User: The target is the phosphocarrier protein HPr from Neisseria meningitidis: MLKQSIEIINKLGLHARASNKFTQTASQFKSEVWVTKNDSRVNGKSIMGLMMLAAAKGTVIELETDGADEAEAMRALTDLINGYFGEGE

The starting design is a 92-residue minibinder: SDELIKELVEDIRELTEAQLREMWEDLRKKLGEEFLDAADAALEKYVGAPVVKRVKEAVKVVKKFEPGFSDELALVIAAVMVVIYEVLIRPQ

The two are predicted to dock like this:
Amino acid sequence: MLKQSIEIINKLGLHARASNKFTQTASQFKSEVWVTKNDSRVNGKSIMGLMMLAAAKGTVIELETDGADEAEAMRALTDLINGYFGEGE
Amino acid sequence: SDELIKELVEDIRELTEAQLREMWEDLRKKLGEEFLDAADAALEKYVGAPVVKRVKEAVKVVKKFEPGFSDELALVIAAVMVVIYEVLIRPQ
């Protein structure tokens, strides 16, 4: 299992389209993916779960990946976040 | 603000019907059938009202059922319910 803190940097945060891209990326991997904000831990493969975090720009979340491909999953998800969910801002 | 509500709704409207159905099922599991029934009743009452009004009325339902939810979370759930209602429940 891997854990990593990362800051949400895109303008709209974990809004519907960003949450969708996150779940699409996470679902490429067999690993479990969990996202925590404060005390709220949600399934990283659930759009509604991610949106319910209400994570805005500047929010630090904790990513967890657990499985045979956990390193690849963590790298893909951190690259997505650091790339502004492909939104350019 | 009213502009934020509009942006949130437009963002959710870009999701597919299948994704909205999955989100609807998640909300049923987390908040229960009574919440969904109350939200649908409120949205039916305000059919034809501006989207900002419909979201604000749905926020009242969320806060009634989950008074401990933050204003941000209640707003997100309310906006999701408005889009689910217009796409899945009363698509016209």

How does it sit on HPr?

Model: All structures and outcomes here are computed predictions, not laboratory measurements. Binder helix 1 lies against target H15, A16 and R17, while helices 2 and 5 cover a hydrophobic patch formed by target I47, M48, M51 and M52.

User: The first trial changes the binder by D to W at position 11, Q to N at 19 and I to F at 77. What happens?

Model: D11 hydrogen-bonds to target H15 and the backbone of A16 and R17, and salt-bridges R17. Q19 hydrogen-bonds to target N20 and touches I47, while I77 grazes target M48 and M52. Predicted affinity falls sharply, and no reliable pose emerges. Lost polar bonds may be responsible, though no substitution is isolated.

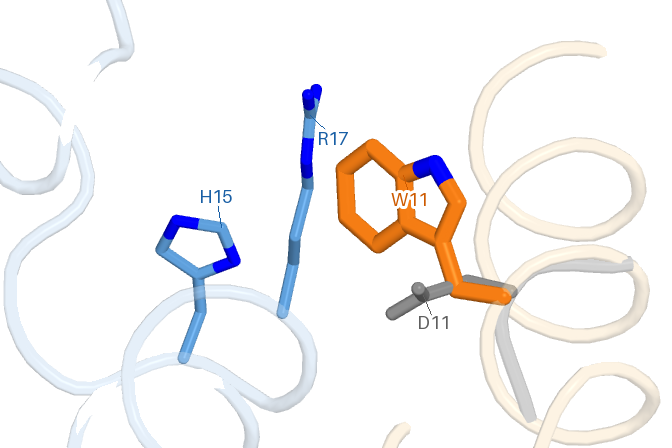
D to W at position 11 with target H15 and R17, the old binder overlaid on the new pose (old side chain gray, new orange, target blue). Only one of the repeated predictions is pictured each time, with dashes for its possible hydrogen bonds; only those that persist from model to model count as bonds in the text.

User: What about E to S at position 34, V to K at 47 and V to F at 59?

Model: These sit in helix 3, a loop and helix 4, without lasting target contact. The variant is predicted to bind more weakly. Binder E72 now touches target A54, which doesn't explain the loss. The starting design remains the incumbent.

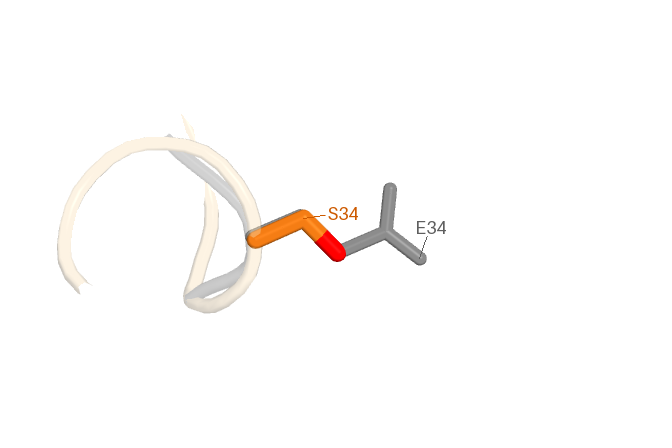
E to S at position 34, with no target residue nearby.

User: And W to R at position 24?

Model: W24, in helix 2, has no regular partner on HPr. The substitution is predicted to be beneficial and joins the incumbent. Arginine finds no partner either, so contacts don't explain the gain; it may suit solvent exposure better.

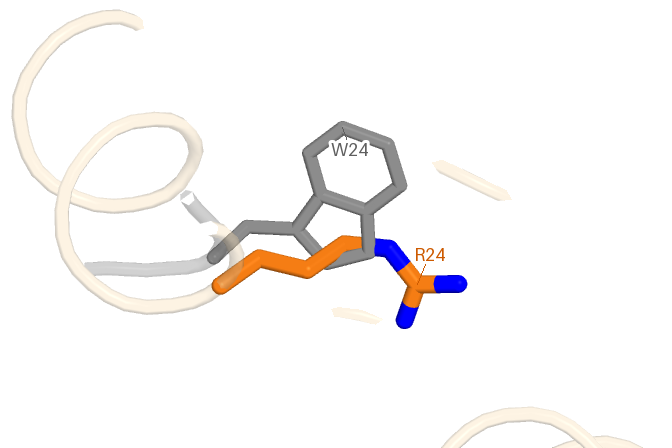
W to R at position 24, with no target residue nearby.

User: D to E at position 11?

Model: D11 holds the polar network around target H15, A16 and R17. The change is predicted to be neutral and isn't kept. Glutamate retains the bonds except that to R17's backbone, while binder E14 and L15 lose packing against target R17 and A16, respectively. Keeping the carboxylate probably makes the extra length tolerable.

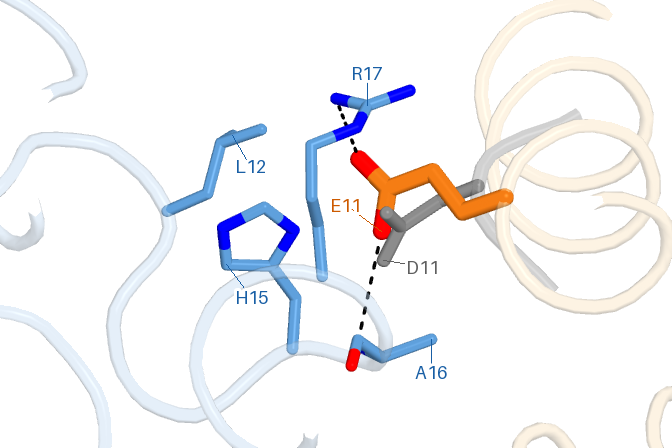
D to E at position 11, with target L12, H15, A16 and R17.

User: L to N at position 8, V to N at 61 and V to I at 76?

Model: Only V76, in helix 5, touches the target, at M51. Predicted affinity rises, and all three carry forward. I76 reaches target A54 as well as M51. Its extra carbon plausibly improves hydrophobic packing, but the asparagines could also contribute.

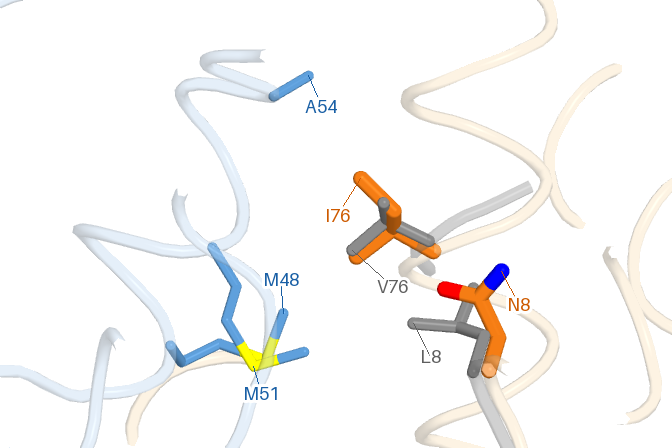
V to I at position 76 and L to N at 8, with target M48, M51 and A54.

User: V to A at position 59, N to V at 61 and P to N at 91?

Model: These helix 4 and loop residues lie off the interface. Predicted affinity holds level, so the incumbent stays. Binder F69 and V80 gain contact with target M52 and M51, respectively, without evident benefit.

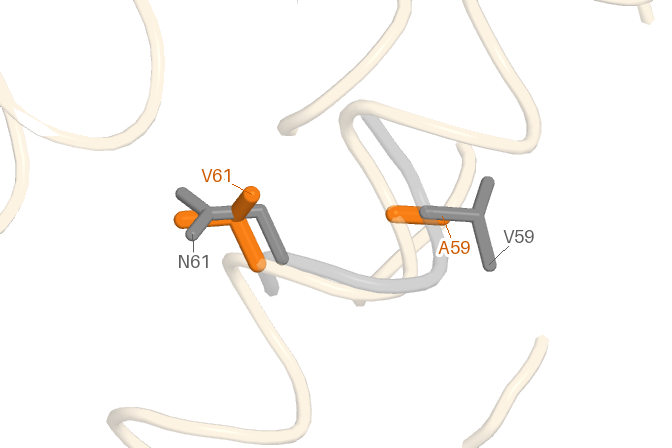
V to A at position 59 and N to V at 61, with no target residue nearby.

User: K to E at position 56, A to G at 78 and V to T at 87?

Model: None of these residues in helices 4 and 5 engages HPr. The set is predicted to be neutral and is dropped. The replacements don't engage it either.

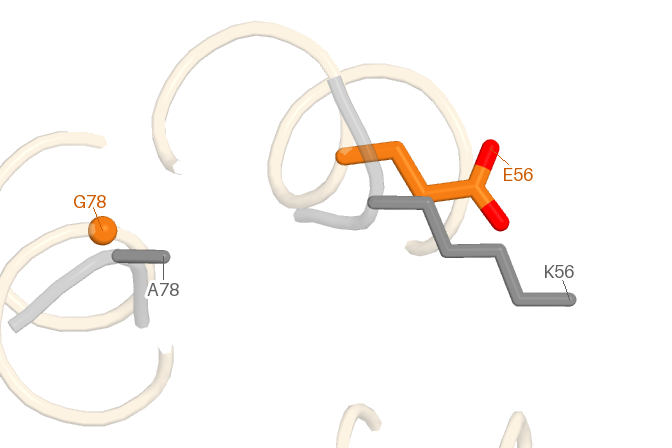
K to E at position 56 and A to G at 78, with no target residue nearby.

User: P to K at position 91?

Model: This loop proline is outside the interface. Predicted binding is about the same, and proline stays. Lysine finds no partner, although binder D11 adds packing against target R17.

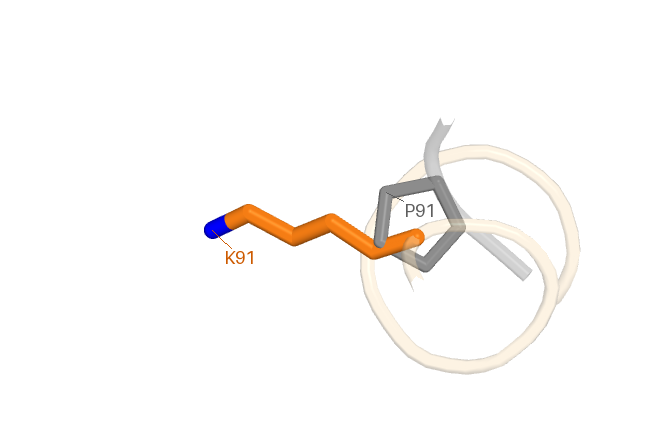
P to K at position 91, with no target residue nearby.

User: L to K at position 27, K to V at 30 and V to M at 80?

Model: L27 in helix 2 and V80 in helix 5 rest against target M48, and K30 against target M52. The combination is predicted to be strongly deleterious and is discarded. Its placement is uncertain, but burying a charge beside methionine could be costly, as could crowding at 80.

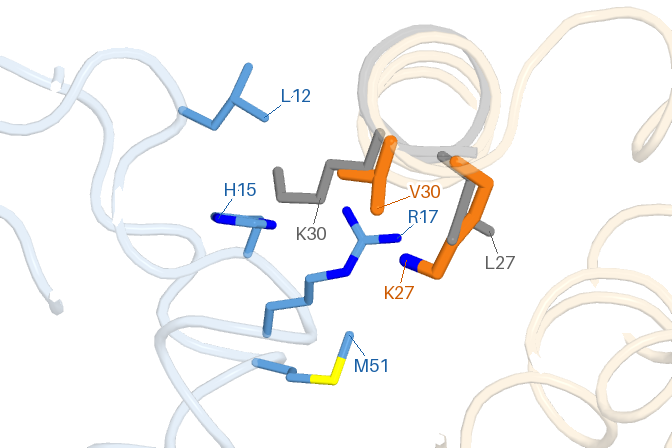
K to V at position 30 and L to K at 27, the old binder overlaid on the new pose, with target L12, H15, R17 and M51.

User: A to S at position 18, D to N at 40 and A to Q at 79?

Model: These residues, in helices 2, 3 and 5, make no persistent target contact. The variant is predicted to bind slightly more tightly and becomes the incumbent. The replacements stay off HPr, but binder V80 adds target M51, perhaps through a small shift in packing.

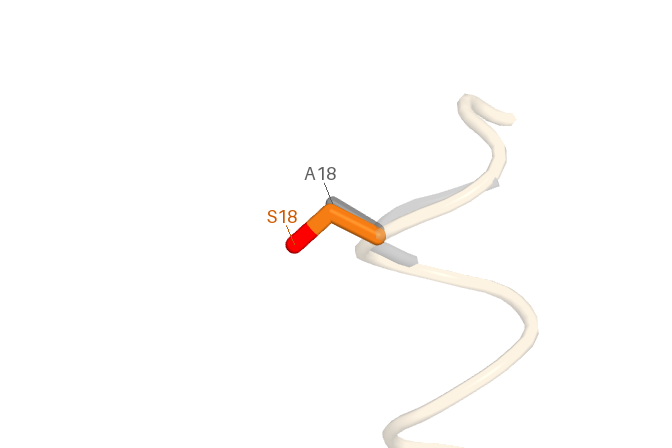
A to S at position 18, with no target residue nearby.

User: L to E at position 4, D to E at 37 and Y to T at 46?

Model: L4, in helix 1, brushes target L12; the other two, in helix 3, lack target partners. Predicted affinity hardly moves, leaving the incumbent in place. That light contact disappears, and binder E72 meets target A54.

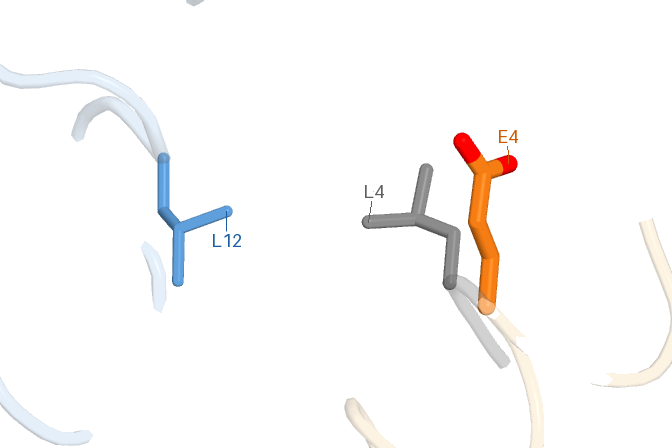
L to E at position 4, with target L12.

User: L to I at position 4, N to L at 61 and F to Y at 65?

Model: L4 skims target L12, while the helix 4 pair sits off the interface. The trial is predicted to be neutral, and nothing is kept. No replacement holds onto HPr, though binder E72 again meets target A54. L4's contact seems dispensable.

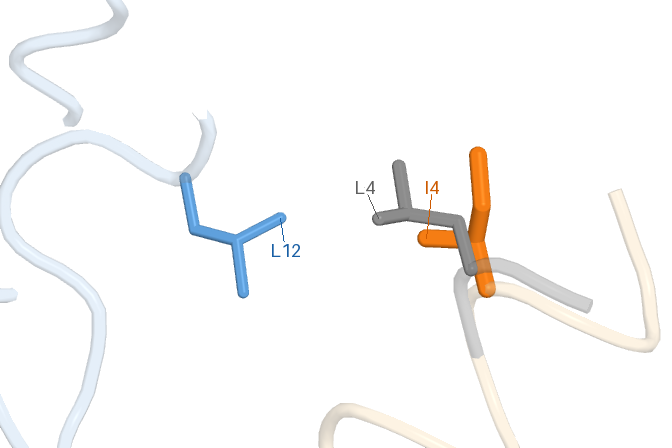
L to I at position 4, with target L12.

User: D to L at position 11, M to F at 23 and L to K at 73?

Model: D11 bonds to target H15, A16 and R17. M23 in helix 2 covers target I47 and M48, and L73 in helix 5 touches target M52. Predicted affinity falls, so the incumbent stands.

L11 touches target H15 and R17 but cannot make the polar bonds. F23 trades target I47 for M51, and K73 keeps M52. Binder Q19, D26 and K30 lose their links to target I47, S46 and M52, respectively. Both the missing carboxylate and a disturbed helix 2 may contribute.

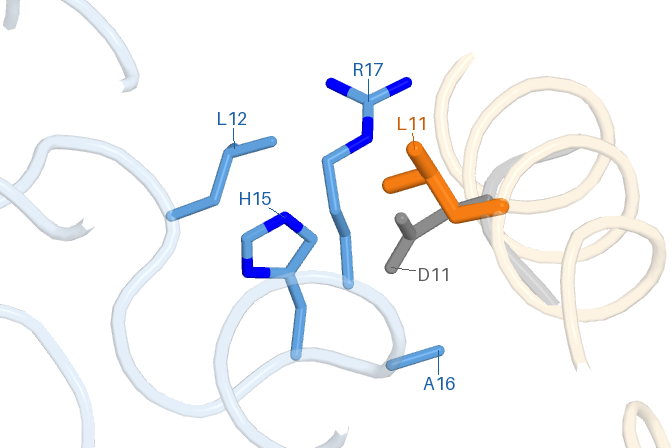
D to L at position 11, with target L12, H15, A16 and R17.

User: D to E at position 2, K to E at 6 and E to D at 33?

Model: These residues in helices 1 and 3 have no stable hold on HPr. Predicted binding is essentially unchanged, and none carries forward. Binder E72 and I77 pick up target A54 and M52, while V80 loses target M51.

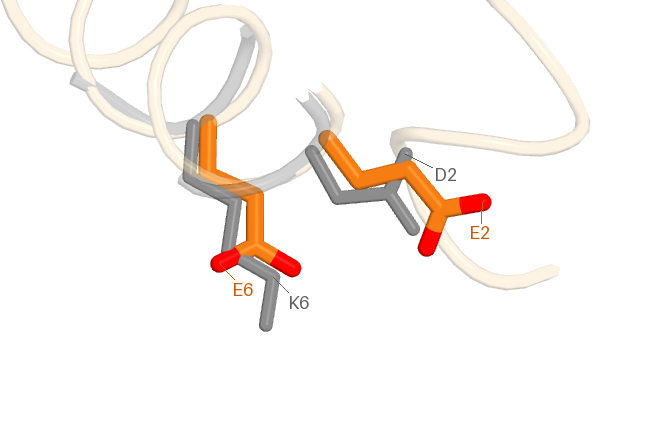
D to E at position 2 and K to E at 6, with no target residue nearby.

User: D to H at position 11, E to W at 14 and Q to W at 19?

Model: D11 and E14 both salt-bridge target R17, and Q19 contacts target N20 and I47. The variant is predicted to bind far more weakly, with no trustworthy pose. Bulky rings probably cannot replace those polar partners.

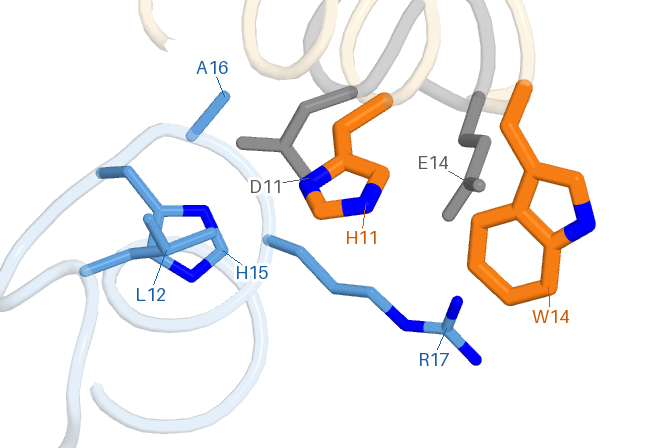
D to H at position 11 and E to W at 14, with target L12, H15, A16 and R17.

User: Which design is best overall?

Model: The incumbent carrying N8, S18, R24, N40, N61, I76 and Q79 has a confidently modelled interface and is predicted to bind far more tightly than the start: SDELIKENVEDIRELTESQLREMREDLRKKLGEEFLDAANAALEKYVGAPVVKRVKEAVKNVKKFEPGFSDELALIIAQVMVVIYEVLIRPQ

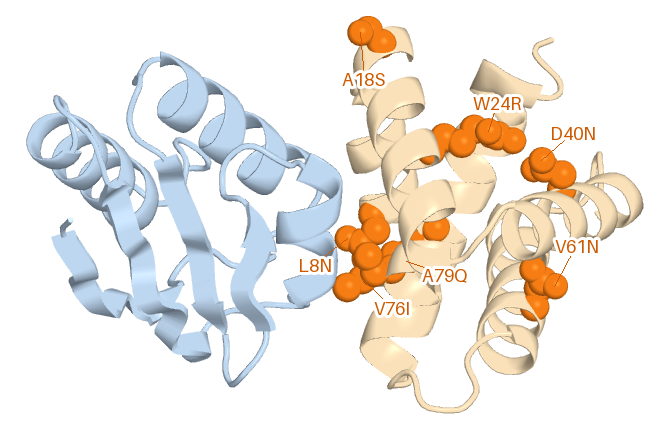
The final complex, target pale blue and binder pale orange, with side chains that differ from the start as orange spheres.

User: What does this target want from a binder?

Model: The predictions favor a carboxylate at binder position 11 facing target H15, A16 and R17, alongside binder E14, Q19 and D26 as polar partners for target R17, N20 and S46. Over the target's I47 and methionines, they favor hydrophobic side chains at binder positions 12, 15, 23, 27, 73, 76 and 80, plus K30's long chain. Arginine is preferred to tryptophan at 24, and isoleucine may help at 76.

They disfavor combinations that remove the acid at 11, replace Q19, or put lysine at 27 or 73, although none of those substitutions appears alone.